# Mutants of a minibinder against a TonB C-terminal domain-containing protein

The target was a TonB C-terminal domain-containing protein from Gammaproteobacteria.

Target sequence: MAALESGYIAALHAELEKYKQYPRGREASLQRPEGNVVVWLLIDRGGRVLDSGIEKKATNMLLNKAAQTSLRRIEQVRPFPDAVFEGRDKYRFIATLVYNIEN

Starting binder sequence: MKAEDLKVKKKGKTYYLLVNYLGYNIEFSAEKIPGEEKWQIGMRVENKKKEYDWEDTSKVMGIESLQDIKERFLFYLEYGEELVEENEAEQ

This is the structural model for those sequences.
């Protein structure tokens, strides 16, 4: 159970990386912000994202805006098996979006 | 809307803008950070009836005039309006 849960969480983070976009434009070039945005996602067993939001903001609006924009695009992720996450048909996940200027 | 049309007010060292959008107050502030070439830009989106209060901030470079402040406020206003729209969709 713990291994399957950890594997799902790792897969979820990898999937979220597909939607993550470092902020673009003049402001991002001038500010070059780095930081973490902690997000939550309510996901059903079939992988549908029912709701999402920011749990803990970064200290820079560009990163928070980028995270919010990415969250709005995430509608479907990998489903999770019956035997994990307390057997619930939906579960609230916490994930961290890491933003750095190397991308 | 153009940045120059924004009604930015100065009080002390701080520049302010208040916009009402769909019943929410979106308030911006800008103040030069002492000893740095950066400014602190703040945004607060609030509606007490809906128990919504979002505060956000950034340190920004390249502000040399009131027009620059207005352009930054206009840029972040889009973000503030998006926050309102998302909270409204959840109501």
């Amino acid at each position: 159970m713990a291994a399957l849960e950890s594997g799902y969480i790792a897969a979820l983070h990898a999937e979220l990386e597909k939607y993550k976009q470092y902020p673009r434009g003049r402001e991002a070039s001038l500010q070059r912000p780095e930081g973490n945005v902690v997000v939550w996602l309510l996901i059903d067993r079939g992988g549908r994202v029912l709701d999402s939001g920011i749990e803990k903001k970064a200290t820079n609006m560009l990163l928070n805006k980028a995270a919010q924009t990415s969250l709005r695009r995430i509608e479907q992720v990998r489903p999770f098996p019956d035997a994990v996450f307390e057997g619930r048909d939906k579960y609230r996940f916490i994930a961290t979006l890491v933003y750095n200027i190397e991308n | 809307m153009k940045a120059e049309d924004l009604k930015v007010k100065k009080k002390g060292k701080t520049y302010y803008l208040l916009v009402n959008y769909l019943g929410y107050n979106i308030e911006f502030s800008a103040e030069k950070i002492p000893g740095e070439e950066k400014w602190q830009i703040g945004m607060r989106v609030e509606n007490k009836k809906k128990e919504y209060d979002w505060e956000d901030t950034s340190k920004v470079m390249g502000i040399e005039s009131l027009q620059d402040i207005k352009e930054r406020f206009l840029f972040y206003l889009e973000y503030g309006e998006e926050l309102v729209e998302e909270n409204e969709a959840e109501q």

No experiment stands behind these structures or binding outcomes; all are computed predictions.

## E86Q and E90K

With E86Q and E90K present in its helix, the binder's hold on the target was predicted to tighten. Binder Glu90 had sat near the like-charged target Asp51, whereas Lys90 packed against it and formed a salt bridge. Gln86 kept a hydrogen bond to target Gln68 but gave up packing and a salt bridge with target Arg72. Turning repulsion into attraction plausibly helped, although neither mutation was tested alone. Both entered the working design.

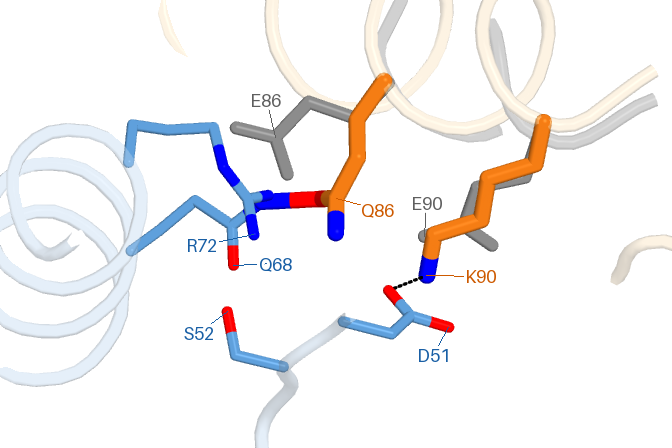
E86Q and E90K, with old side chains in gray, new ones in orange, and target Asp51, Ser52, Gln68 and Arg72 in blue. Only one of the repeated predictions is pictured each time, with dashes for its possible hydrogen bonds; the text follows the consensus of the predictions, so the two can differ.

## D56Y and Y79F

Two changes were made, D56Y in the binder's fifth strand and Y79F in its helix, and the predicted outcome was a steep decline in binding. Asp56 had packed against target Met61 and Asn64, hydrogen-bonding to the latter, while Tyr79 had rested on target Asn64 and Lys65. The mutant could not be placed reliably on the target. Added bulk at 56, the missing hydroxyl at 79, or both may have been responsible.

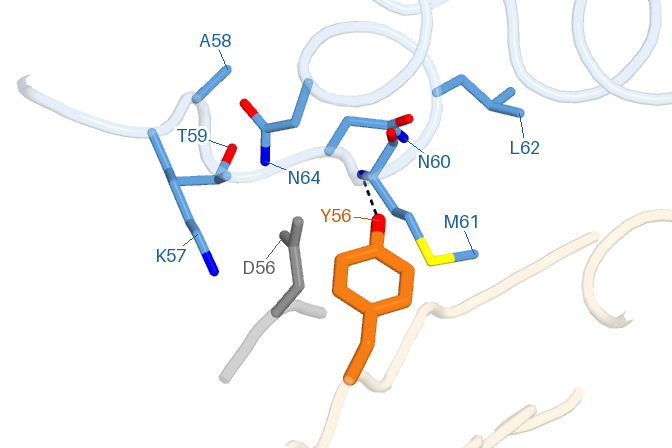
D56Y beside the target stretch from Lys57 to Leu62, and Asn64.

## Y79A

Introducing Y79A sharply lowered predicted binding. Alanine removed the helix's aromatic ring that had lain against target Asn64 and Lys65, and no trustworthy complex emerged. A methyl group probably could not cover the same surface.

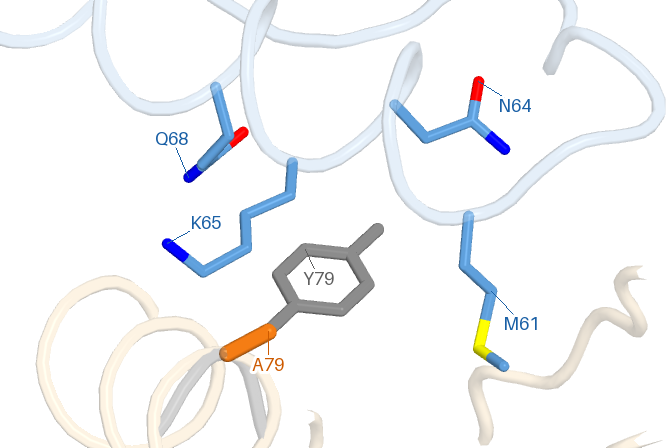
Y79A laid onto the earlier design's pose, with target Met61, Asn64, Lys65 and Gln68.

## V60D

It seemed that V60D, in the fifth strand, left predicted affinity higher. Valine had simply packed against target Gln31. Aspartate hydrogen-bonded to it and touched target Glu27, despite their like charges. New hydrogen bonds involving backbone atoms linked binder Lys59 to target Gln31 and binder Met61 to target Glu27, while binder Ser58, Phe75 and Tyr76 lost contacts. The gains apparently outweighed the costs, and V60D was carried forward.

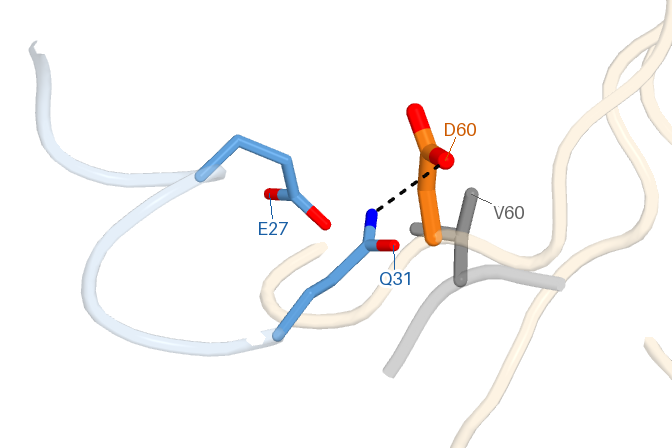
V60D with target Glu27 and Gln31.

## F75G

When the binder carried F75G, its computed affinity fell. Phe75, on the helix, had packed against target Leu62 and Lys65, but glycine only grazed Lys65. The salt bridge from binder Glu78 to that lysine also disappeared. Lost nonpolar packing was the likely cause, and glycine's flexibility may also have weakened the helix.

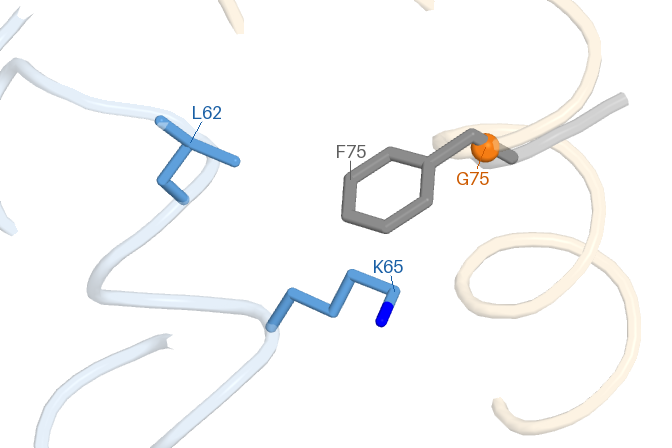
F75G with target Leu62 and Lys65.

## Y79T

For the Y79T mutant, binding was expected to be far weaker than the working design's. Tyr79 now lay against target Met61, Asn64, Lys65 and Gln68, and with threonine the binder found no dependable position. This short, branched side chain presumably could not span the patch, even though it offered a hydroxyl.

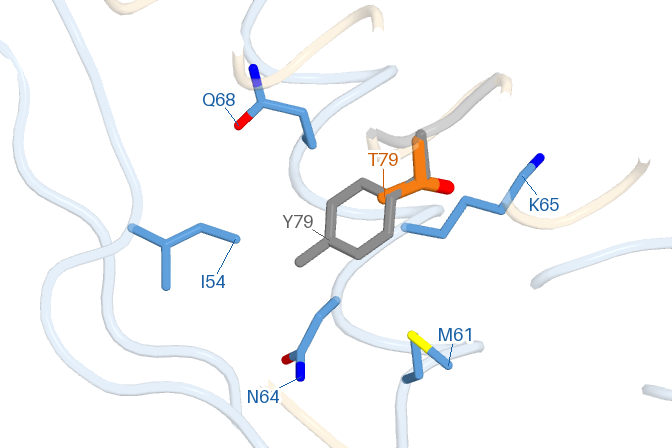
Y79T laid onto the earlier design's pose, with target Met61, Asn64, Lys65 and Gln68.

## D56M and Q86N

With D56M and Q86N present, the binder's modelled hold loosened greatly. On the strand, Asp56 had hydrogen-bonded to target Asn64; on the helix, Gln86 had bonded to target Gln68 and the backbone of target Ser52. The mutant's placement was uncertain. Methionine is a poor hydrogen-bond partner and asparagine has less reach than glutamine, so either could have contributed.

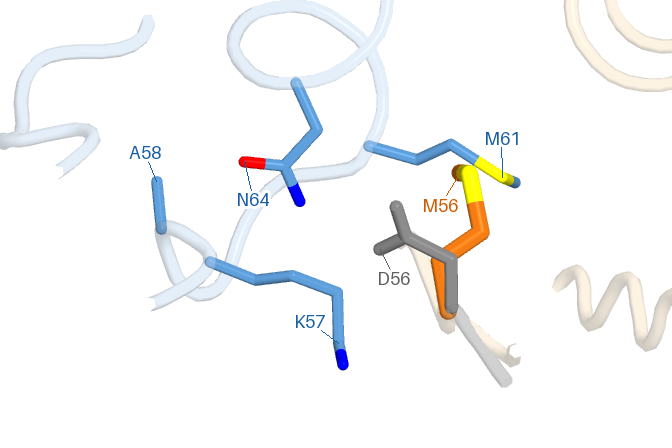
D56M laid onto the earlier design's pose, with target Lys57, Ala58, Met61 and Asn64.

## T57F and Q86Y

The binder received T57F in the fifth strand and Q86Y in the helix, and the outcome was a large decline in predicted binding. Phe57 preserved the backbone-to-backbone hydrogen bond with target Met61. Tyr86 still bonded to the backbone of target Ser52, but no longer to target Gln68. Elsewhere, binder Glu85 lost its salt bridge to target Arg72, binder Lys90 left target Trp40, and binder Arg72 approached the like-charged target Arg26. The effects of the two mutations could not be separated.

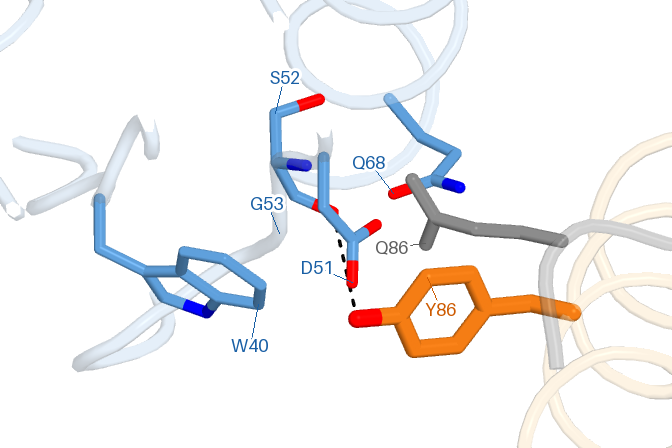
Q86Y with target Trp40, Asp51, Ser52 and Gln68.

## D56S

Introducing D56S lowered computed binding severely, leaving no reliable bound arrangement. This mutant isolated strand position 56. Serine, though polar, was probably unable to reproduce aspartate's combination of packing against target Met61 and hydrogen bonding to target Asn64.

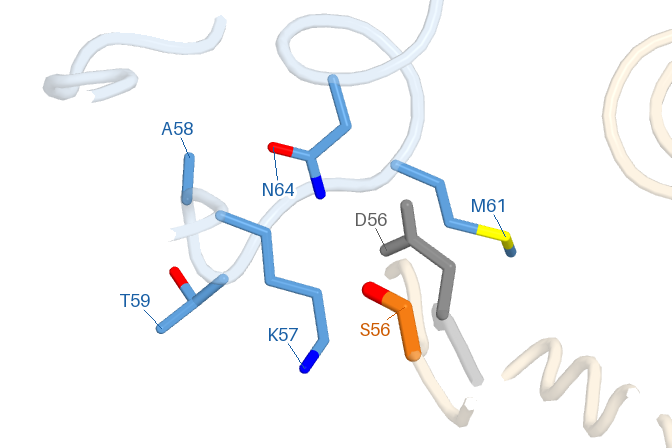
D56S with target Lys57, Thr59, Met61 and Asn64.

## Y79N

It appeared that Y79N left predicted affinity lower. The binder adopted a different pose, in which Asn79 hydrogen-bonded to the backbone of target Ala58 and Thr59. These bonds seemingly did not repay the loss of tyrosine's broad packing against the target helix.

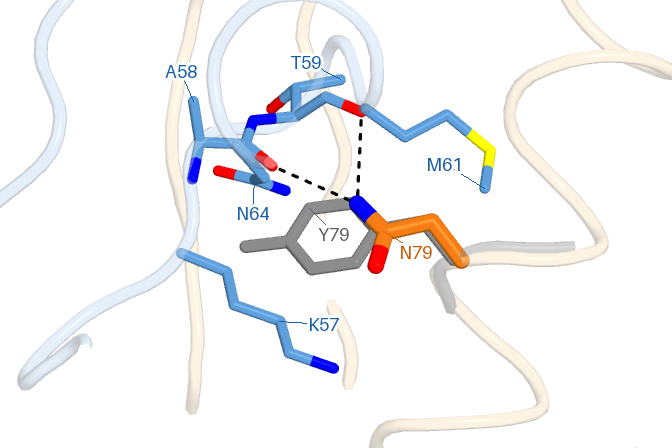
Y79N with the old binder laid onto the new pose, beside target Ala58, Thr59, Met61 and Asn64.

## E85D

When the binder carried E85D in its helix, modelled affinity held about steady. Glu85 had formed a salt bridge with target Arg72, which the shorter aspartate scarcely reached. Binder Lys90 also lost its packing against target Trp40. Neither contact seemed essential, and the working design kept Glu85.

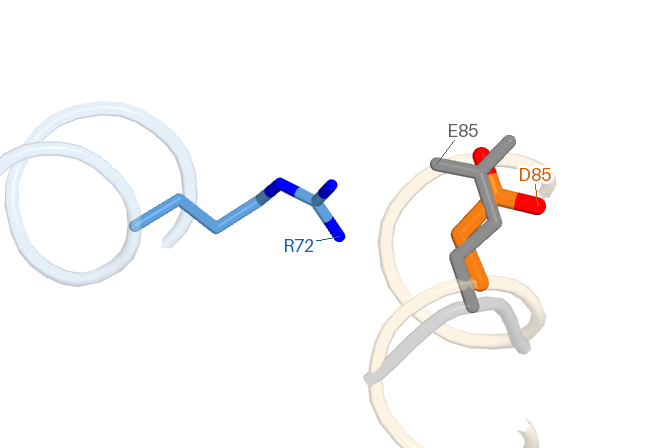
E85D with target Arg72.

## R72Y

For the R72Y mutant, expected binding was much weaker than the working design's. The binder's own Arg72, on its helix, had packed against target Glu27 and formed a salt bridge with it. Tyrosine yielded no convincing complex, suggesting that a neutral ring could not replace a long, positive side chain facing this acid.

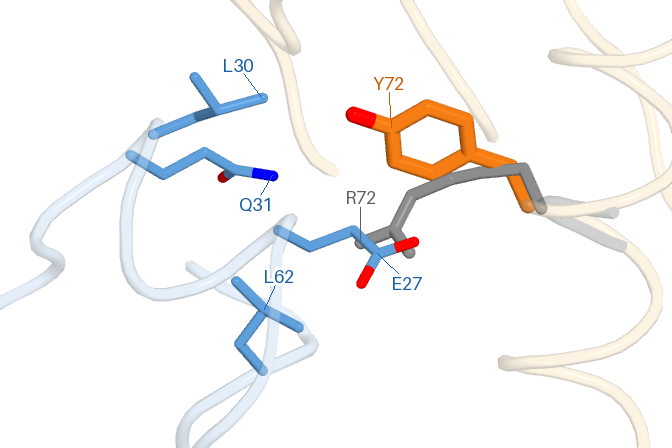
R72Y with target Glu27, Leu30, Gln31 and Leu62.

## D60S and Y79Q

With D60S in the strand and Y79Q in the helix, the binder's hold was predicted to loosen drastically. Asp60 had hydrogen-bonded to target Gln31, and Tyr79 had covered the patch around target Asn64 and Lys65. The new contacts were too uncertain to interpret. The result was consistent with earlier losses of the ring, but D60S may have shared the blame.

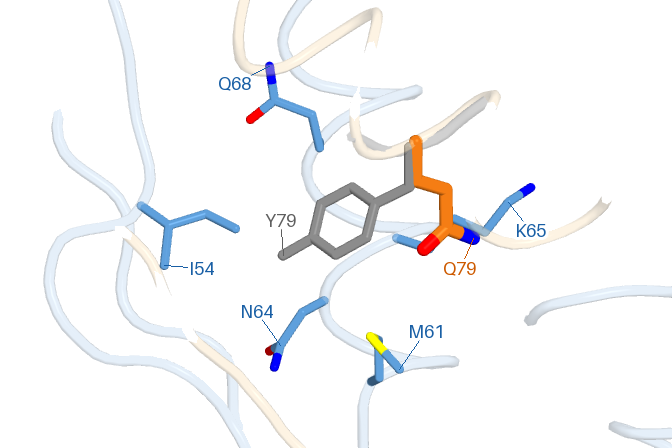
Y79Q laid onto the earlier design's pose, with target Met61, Asn64, Lys65 and Gln68.

## E82D

One change was made to the helix, E82D, and the outcome was an improvement in predicted binding. Glu82 had hydrogen-bonded to target Thr69 and packed against target Arg72. Asp82 bonded to target Gln68 instead and added a salt bridge and a backbone hydrogen bond with that arginine. The shorter side chain may have positioned the same charge better. Binder Asp60 also drew away from the like-charged target Glu27, though binder Lys59 lost its bond to target Gln31. E82D joined the working design.

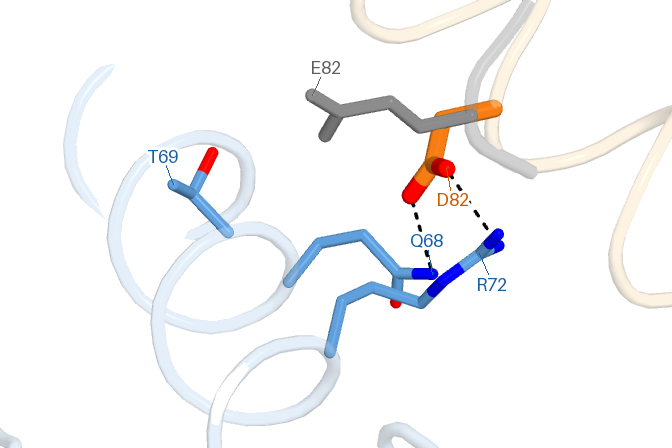
E82D with target Gln68, Thr69 and Arg72.

## T57S

Introducing T57S left computed binding essentially intact. In the strand, Thr57 had shared a backbone-to-backbone hydrogen bond with target Met61, whereas serine only brushed target Thr59, Asn60 and Met61. Binder Asp82 also lost its bond to target Gln68. The contacts did not explain why these losses cost so little. Thr57 was retained.

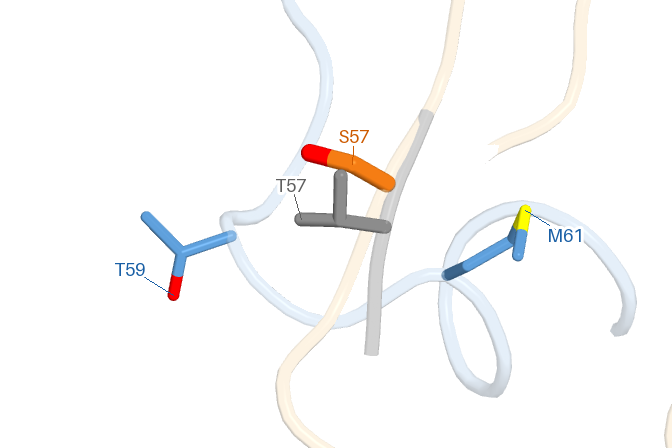
T57S with target Thr59 and Met61.

## D60L

It seemed that D60L, in the fifth strand, left modelled affinity higher. Leucine gave up aspartate's hydrogen bond to target Gln31 but still packed against it. Binder Ser58 gained hydrogen bonds to target Asn60 and the backbone of target Met61, and binder Tyr76 bonded to target Glu27, while binder Met43 and Asp56 lost some packing. Since both aspartate and leucine had improved on their predecessors, adjustments among neighbors may have mattered more than polarity at 60. D60L was kept.

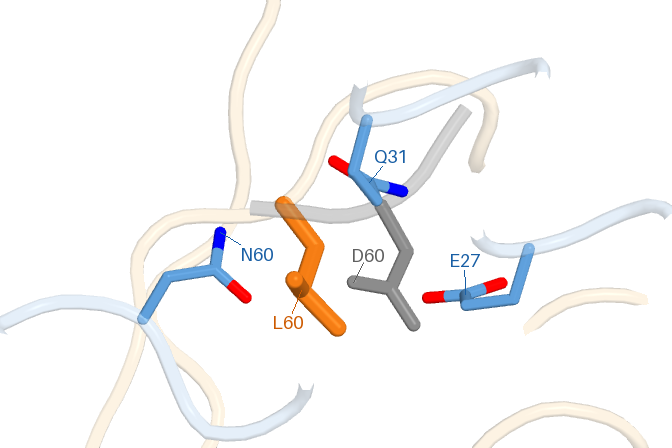
D60L with target Glu27, Gln31 and Asn60.

## The final design

The best design overall differed from the start by V60L, E82D, E86Q and E90K. It was predicted to bind far better, with a confidently modelled interface.

Final binder sequence: MKAEDLKVKKKGKTYYLLVNYLGYNIEFSAEKIPGEEKWQIGMRVENKKKEYDWEDTSKLMGIESLQDIKERFLFYLEYGEDLVEQNEAKQ

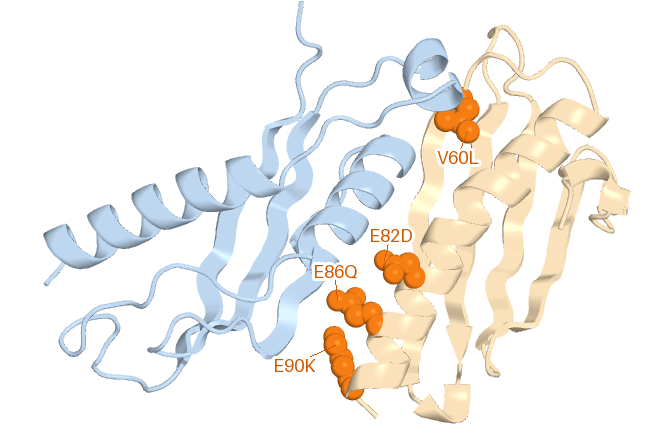
The whole final complex, with the target in pale blue, the binder in pale orange, and side chains that differ from the start as orange spheres.

## What this target wants from a binder

Along the binder's helix, the predictions favored aromatic packing flanked by complementary charges. Phe75 covered target Leu62 and Lys65, and Tyr79 covered target Asn64, Lys65 and Gln68. Around them, the preferred residues were arginine at 72 facing target Glu27, a short acid at 82 facing target Arg72, and, tested as a pair, Gln86 and Lys90 facing target Gln68 and Asp51.

On the fifth strand, the predictions favored aspartate at 56, bonding to target Asn64, and leucine at 60, against target Gln31. Conservative mutations at binder positions 57 and 85 were tolerated without benefit.

The predictions argued against removing the binder's rings at 75 or 79, or replacing its Asp56 or Arg72. Adding rings at 57 and 86 together was also unfavorable.